The target is a response regulator transcription factor from the Terrabacteria group, possibly just one domain of the protein.

Target sequence: MKLAAVVADLMMYSRIEAVASAAGAGLVRVDTPAELPPPGELDLVLIDWSARHPDWAKAIRGWLGSNTSARVIMFGQHTDLVAHREARAAGLGPMVARSKLISDLARLID

Starting nanobody, numbered sequentially rather than by an antibody scheme: QVQLVESGGGLVQVGGSLRLSCVVSGSAFDYATAGWYRQAPGKRREMVADISVQGTTNYAGSVKGRFTISRDNAKKTSYLQMNNVKPEDTGVYYCRLKLLREYWGQGTQVTVSS

Structure prediction before any mutation:
């Protein structure tokens, strides 16, 4: 299992890293989608959508290309209605609350 | 782990209706595309319908306009409403989840009789 996290917040990264390490999953951290490894090298990408820039939707879609083997999960504040709407409009999958992602992640990658 | 349990299969007359349900254990449902596939005797398994977490649906041409896929994320359940069924709809129907892996149910038999 190979994961990438697009996350600048080191506290959130530390929580993701703890879960990945406990599951024996590989994890790389990048600051932006442009820095992601090729999608064929990854099983799952976790994106801090609260840190998004306007070009992230295009960058993520360009990174995926026609490859659907990698999966994208976006996380952020559940009360941020603009972020939810923008995630839906981009067609990139759901944005979930940070706490929900952490509680689910071990089971997702187990 | 993730378990998928289909129900609602059985005998149905041509032109009739039947509703299939798939209850999923675990949180994978919250992140996954849910789908229904079918396999007729002597044929390969084929896609019938799928639905994304955000509600976007796709249908095989042979069922479009007759079948409706839906999902209830709170109950972790996907549904296939089969209307105006035809003999060619006979087969084993499998529930599928797709996220990191494919997860499949054991299947439920649908038999369309004249």
């Amino acid at each position: 299992m190979k994961l990438a996290a697009v996350v600048a917040d080191l506290m959130m990264y530390s929580r993701i890293e703890a879960v990945a390490s406990a599951a024996g999953a590989g994890l790389v951290r990048v600051d932006t989608p442009a820095e992601l490894p090729p999608p064929g090298e990854l099983d799952l990408v976790l994106i801090d959508w609260s840190a998004r820039h306007p070009d992230w939707a295009k960058a993520i879609r360009g990174w995926l290309g026609s490859n659907t083997s990698a999966r994208v999960i976006m996380f952020g504040q559940h009360t941020d209605l603009v972020a939810h709407r923008e995630a839906r409009a981009a067609g990139l999958g759901p944005m979930v609350a940070r706490s929900k992602l952490i509680s689910d992640l071990a089971r997702l990658i187990d | 782990q993730v378990q998928l349990v289909e129900s609602g299969g059985g005998l149905v007359q041509v032109g009739g209706s039947l509703r299939l349900s798939c209850v999923v254990s675990g949180s994978a449902f919250d992140y996954a595309t849910a789908g229904w596939y079918r396999q007729a005797p002597g044929k390969r398994r084929e896609m019938v319908a799928d639905i994304s977490v955000q509600g976007t649906t796709n249908y095989a041409g042979s069922v479009k306009g007759r079948f409706t896929i839906s999902r209830d994320n709170a109950k972790k359940t996907s549904y296939l409403q089969m209307n105006n069924v035809k003999p060619e709809d006979t087969g084993v129907y499998y529930c599928r989840l797709k996220l990191l892996r494919e997860y499949w149910g054991q299947g439920t038999q649908v038999t369309v009789s004249s």

All structures and changes in binding described here are computational predictions, not laboratory measurements.

## Trial 1: L99H/L100F

The paired CDR3 substitutions L99H/L100F were expected to reduce affinity sharply relative to the starting design, the first reference. There, the binder's Leu99 lay against the target's Arg71 and Leu108 and made a backbone hydrogen bond to Arg71, while its Leu100 nestled among the target's Met1, Asp43, Leu44 and Arg71. The variant could not be placed reliably on the target. A polar histidine or a bulkier phenylalanine might have disturbed this packing, but their effects could not be separated.

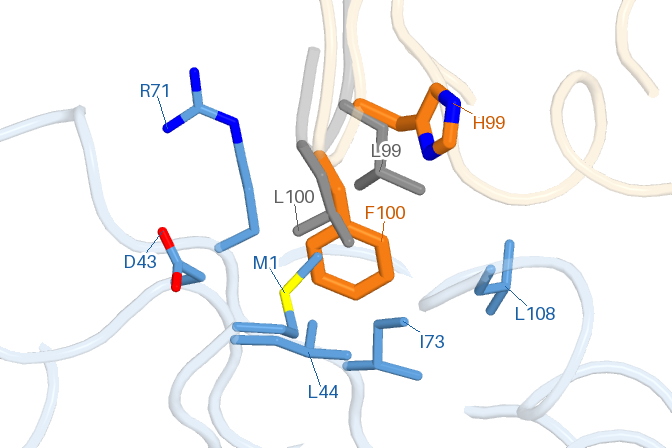
L99H/L100F laid onto the reference pose near the target's Met1, Leu44, Arg71 and Leu108, with old side chains in gray, new ones in orange and target residues in blue. Only one of the repeated predictions is pictured each time, with dashes for its possible hydrogen bonds; the text goes by what most predictions agree on, which may be fewer bonds.

## Trial 2: Y31E

With Y31E in CDR1, predicted affinity decreased steeply. The binder's Tyr31 had rested on the target's Ile73, Val96, Asp104 and Leu108 and hydrogen bonded to Asp104. No dependable complex emerged with glutamate, which probably suited this spot poorly because it brought a negative charge to a largely hydrophobic patch beside an aspartate.

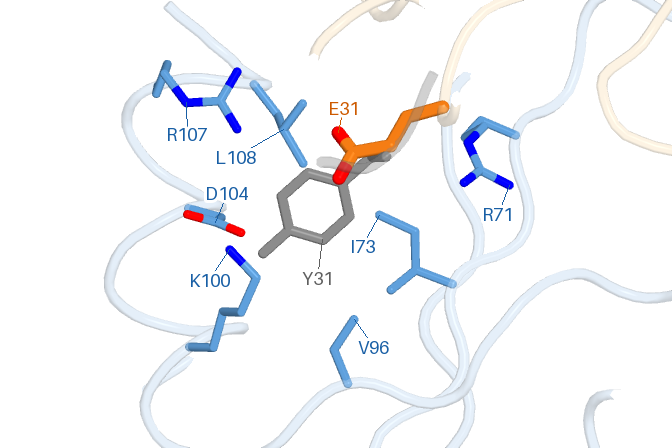
Y31E with the target's Ile73, Val96, Asp104 and Leu108.

## Trial 3: R101F

R101F, in CDR3, was computed to be unfavorable. The binder's Arg101 had hydrogen bonded to the backbone of Asp110, the target's last residue. A phenylalanine side chain cannot form such a bond or complement an acidic chain end, which may be why the variant's position on the target was uncertain.

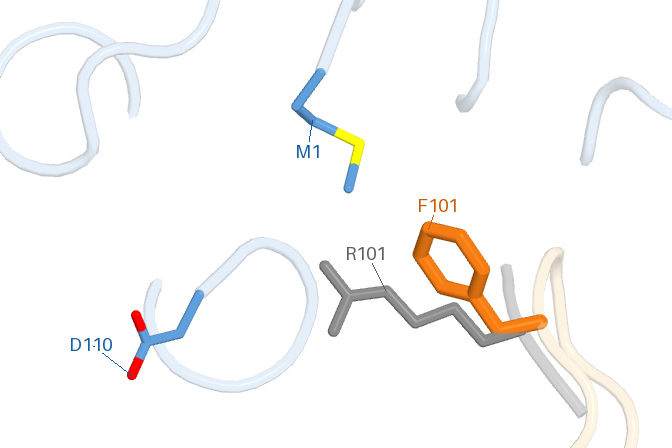
R101F laid onto the reference pose beside the target's Met1 and Asp110.

## Trial 4: Y31P/R101K

The modelled interaction got much weaker with Y31P/R101K, and no clear binding mode remained. Proline removed the ring and hydroxyl with which the binder's Tyr31 had engaged the target's hydrophobic patch and Asp104, and may also have bent CDR1. Lysine kept the charge of the binder's Arg101 with a shorter reach. Either change could have contributed.

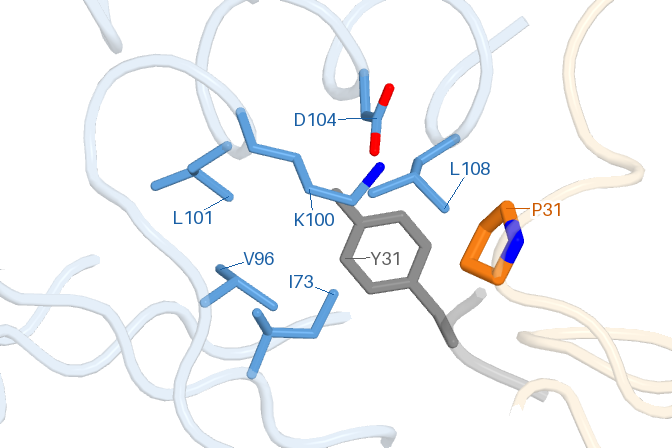
Y31P with the target's Ile73, Val96, Asp104 and Leu108.

## Trial 5: K98P

K98P, in CDR3, was computed to be strongly unfavorable. The binder's Lys98 had sat near the target's Arg71, an awkward pairing of positive charges, yet replacing it with proline left no convincing complex. Proline restricts the backbone, and it may have distorted the loop just ahead of the binder's Leu99 and Leu100.

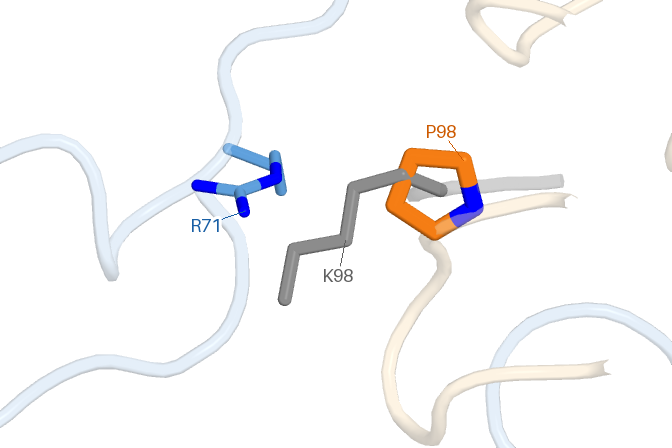
K98P laid onto the reference pose next to the target's Arg71.

## Trial 6: A28V/A32S

Predicted affinity increased with A28V/A32S in CDR1. The binder's Ala28 had only grazed the target's Leu108, whereas the larger valine settled against it. Position 32 made no consistent target contact as either alanine or serine. Added hydrophobic packing was the more visible explanation, though an indirect effect of the serine could not be excluded. This variant became the reference.

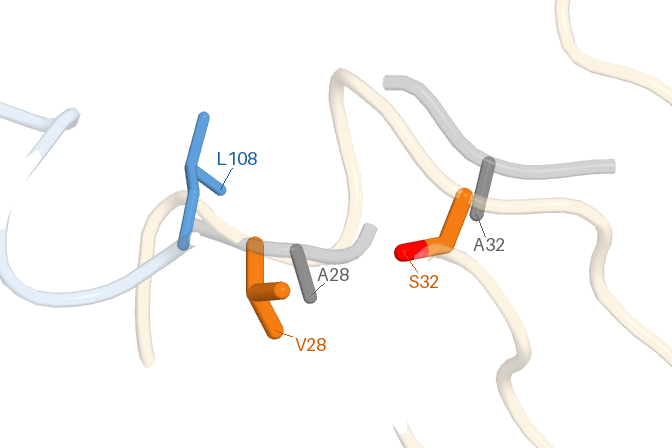
A28V/A32S with the target's Leu108.

## Trial 7: V28W/R101K

V28W/R101K was expected to reduce affinity. Where the binder's Val28 had touched the target's Leu108, tryptophan also spread across Ile73, Val96, Lys100 and Asp104, hydrogen bonding to the last. The binder's Arg101 only brushed the target's Asp110 in this reference, and lysine likewise made faint contacts, with Arg107, Leu108 and Asp110.

The whole binder shifted. Its Ser27 gained a hydrogen bond to the target's Lys100 and its Tyr31 reached the target's Pro94, but Tyr31 lost the target's Ile73 and Lys100, and the binder's Asp30 lost its salt bridge to that lysine. Tryptophan seemed to compete for the tyrosine's site, although the change at 101 may have shared the blame.

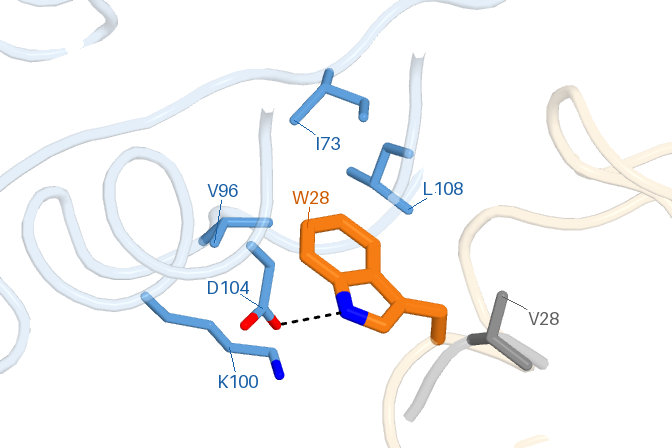
V28W with the target's Ile73, Val96, Lys100, Asp104 and Leu108, the old binder laid onto the new pose.

## Trial 8: R101N

R101N brought a large decrease in predicted affinity. The variant had no well-defined placement, a result that the slight contact between the binder's Arg101 and the target's Asp110 did not readily explain. Like phenylalanine, asparagine is neutral, so a positive charge near the target's acidic end may have mattered more than direct contact suggested.

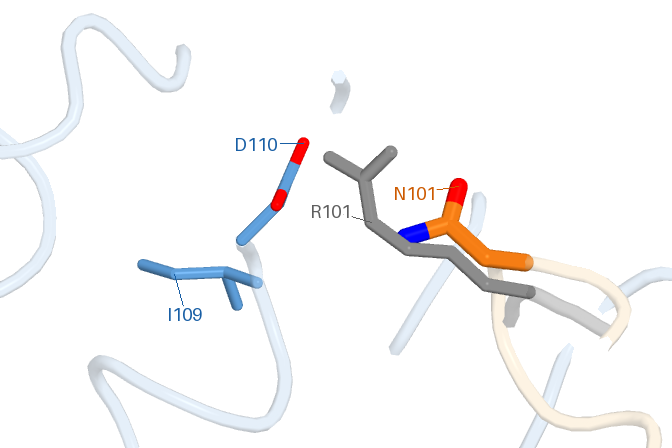
R101N near the target's Ile109 and Asp110.

## Trial 9: Y31H/L99Y

Y31H/L99Y, spanning CDR1 and CDR3, was computed to be highly unfavorable. The binder's Tyr31 had covered the target's Ile73, Val96, Lys100, Asp104 and Leu108, and its Leu99 had leaned on the target's Arg71 and Leu108. The variant found no trustworthy pose. Histidine may have been too short to preserve the hydrogen bond to Asp104, or the new tyrosine's hydroxyl may have been hard to accommodate.

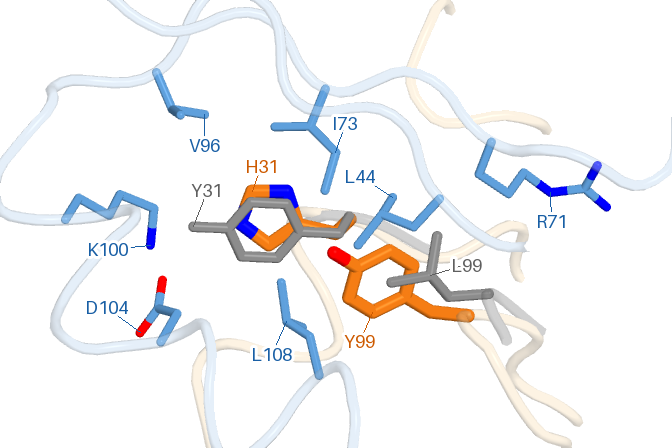
Y31H/L99Y laid onto the reference pose with the target's Arg71, Ile73, Val96, Asp104 and Leu108.

## Trial 10: E102D

E102D, in CDR3, left predicted affinity essentially unchanged. Neither glutamate nor the shorter aspartate made lasting contact with the target, and the charge was conserved, so there was probably little to gain or lose. The reference kept Glu102.

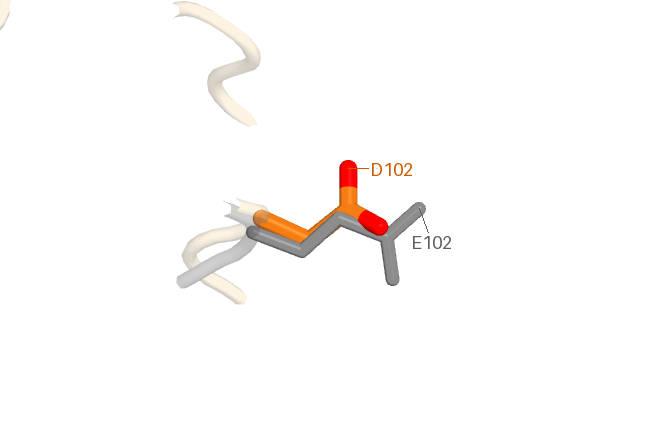
E102D, with no target residue close enough to be drawn.

## Trial 11: S27Y/L100Y

With S27Y/L100Y, the modelled interaction got far weaker. In the reference, the binder's Ser27 in CDR1 hydrogen bonded to the target's Asp104, and its Leu100 fitted among the target's Met1, Asp43, Leu44, Arg71 and Ile109. The variant could not be docked with any certainty. Tyrosine is much larger than either residue it replaced, so crowding at one or both sites was plausible.

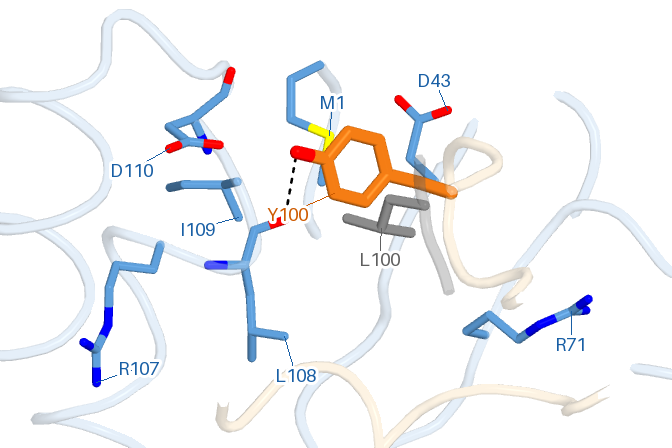
L100Y with the target's Met1, Asp43, Arg71 and Ile109.

## Trial 12: S27K/L100F

S27K/L100F was expected to reduce affinity greatly. Lysine could in principle have replaced the hydrogen bond from the binder's Ser27 to the target's Asp104 with a salt bridge, but no credible complex formed. It may have been too long, or phenylalanine may have overfilled the site by the target's Met1 and Leu44. Every variant with an aromatic residue at binder position 100 had fared badly, though each also carried another substitution.

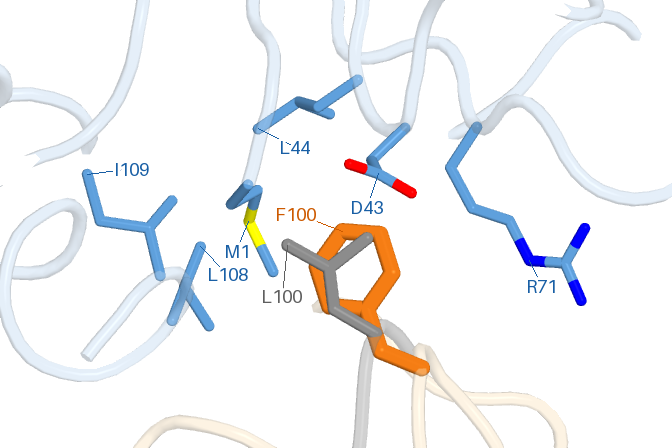
L100F with the target's Met1, Asp43, Leu44, Arg71 and Ile109.

## Trial 13: L100I

L100I was computed to be about neutral. Isoleucine kept the contacts of the binder's Leu100 with the target's Met1, Asp43, Leu44 and Ile109, while losing the one with Arg71. The site apparently tolerated different branching in an aliphatic side chain of the same size. Leucine stayed in the reference.

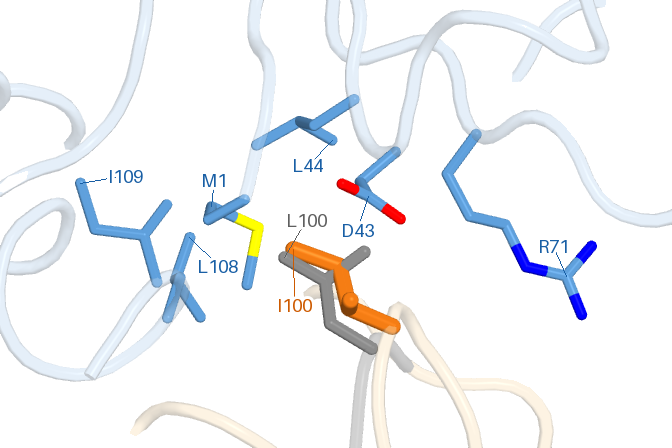
L100I among the target's Met1, Asp43, Leu44, Arg71 and Ile109.

## Trial 14: K98E

The charge reversal K98E was expected to enhance affinity. The binder's Lys98 had made only glancing contact with the target's Arg71, whereas glutamate formed a salt bridge with it. Turning repulsion into attraction, without proline's backbone constraint, likely explained the gain. It came even though the binder's Lys76 now lay near the target's similarly charged Lys100. K98E was carried into the new reference.

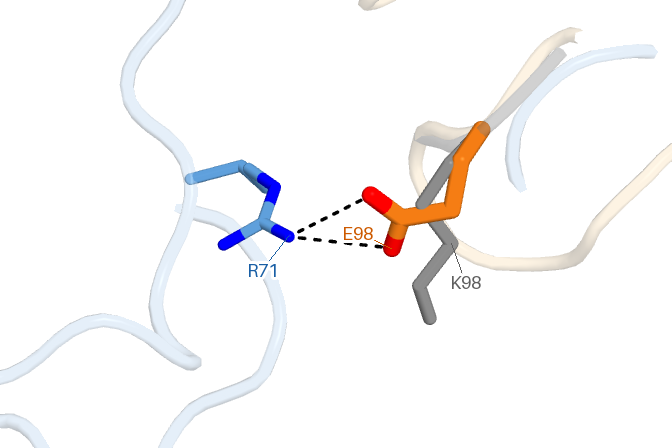
K98E beside the target's Arg71.

## Trial 15: S52N/E98P

Predicted affinity decreased drastically with S52N/E98P, and the binder's placement became unreliable. Its Ser52, in CDR2, had no regular target contact, while its Glu98 had held the salt bridge to the target's Arg71. Losing that bridge and constraining CDR3 was the likelier cause, given the earlier result with proline alone, but the asparagine's part remained unknown.

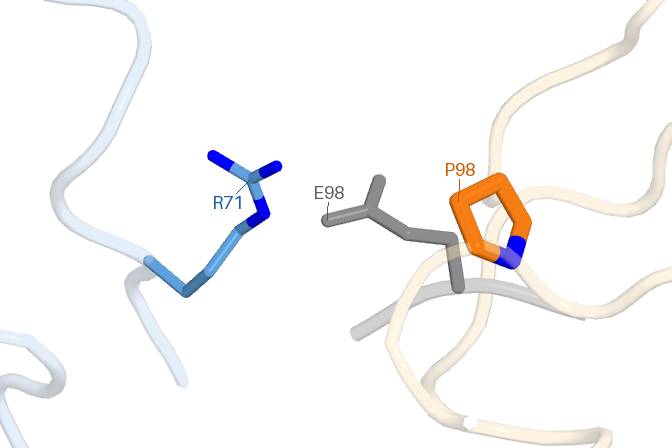
E98P laid onto the reference pose next to the target's Arg71.

## Trial 16: L99F

The modelled interaction got stronger with L99F. The binder's Leu99 had contacted the target's Arg71 and Leu108. Phenylalanine instead lay against Leu44, Arg71 and Ile73, with a backbone hydrogen bond to Arg71. In CDR2, the binder's Gln54 also gained a hydrogen bond to the backbone of the target's Gly93.

The nonpolar ring probably fitted these strand residues better than leucine did. Histidine and tyrosine might have been too polar here, but both had been tested only alongside other substitutions. The L99F variant became the reference.

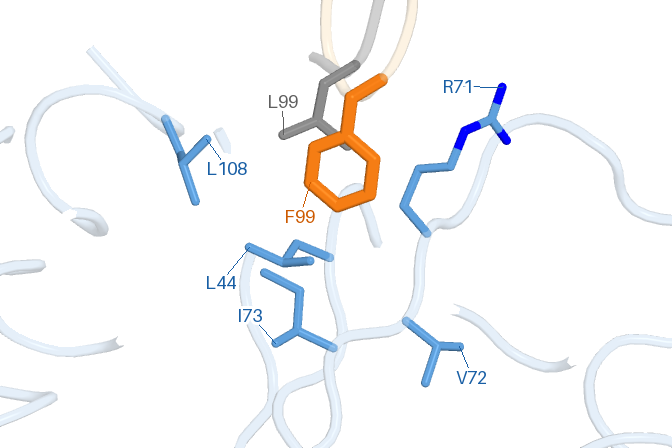
L99F with the target's Leu44, Arg71, Ile73 and Leu108.

## Trial 17: Y31W

Y31W was computed to be very unfavorable. The binder's Tyr31 had been surrounded by the target's Ile73, Pro94, Val96, Lys100, Asp104 and Leu108, and had hydrogen bonded to Asp104. Tryptophan yielded no reliable model of the complex. Aromatic character alone was apparently not enough, and the site seemed to call for tyrosine's particular shape and hydroxyl position.

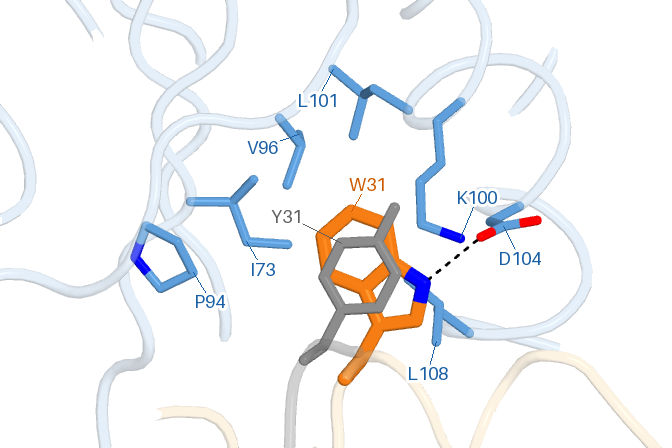
Y31W with the target's Ile73, Pro94, Val96, Lys100, Asp104 and Leu108.

## What the predictions favor

The best design overall carried A28V/A32S/K98E/L99F. Its interface was modelled with confidence, and its predicted affinity was far higher than that of the starting nanobody.

Final sequence: QVQLVESGGGLVQVGGSLRLSCVVSGSVFDYSTAGWYRQAPGKRREMVADISVQGTTNYAGSVKGRFTISRDNAKKTSYLQMNNVKPEDTGVYYCRLEFLREYWGQGTQVTVSS

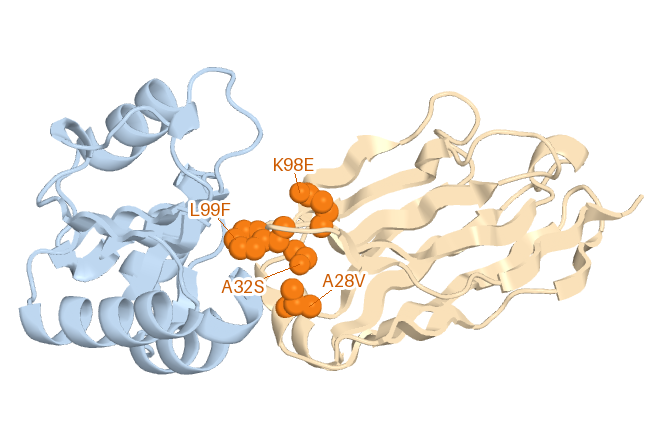
The final complex, with the target in pale blue, the binder in pale orange and side chains that differ from the start as orange spheres.

In CDR1, the predictions favor tyrosine at 31, covering the target's Ile73, Val96 and Leu108 and hydrogen bonding to its Asp104. Around it, the binder's Ser27 also bonds to Asp104, and its Asp30 pairs with the target's Lys100. A modest hydrophobic residue such as valine appears to suit position 28, though it was introduced together with Ser32. From CDR2, Gln54 adds contacts with the target's Arg88 and Gly93.

In CDR3, they favor glutamate at 98 opposite the target's Arg71, phenylalanine at 99 against its Leu44, Arg71 and Ile73, and leucine or isoleucine at 100 by its Met1, Leu44 and Ile109. Arginine is preferred at 101, where in the final model it hydrogen bonds to the backbone of the target's Leu108 and Asp110.

The predictions argue against replacing the binder's Tyr31, placing proline or lysine at 98, or removing the positive charge at 101. Bulky residues at 27 and 28 and aromatic rings at 100 also look risky, though that evidence comes only from paired substitutions.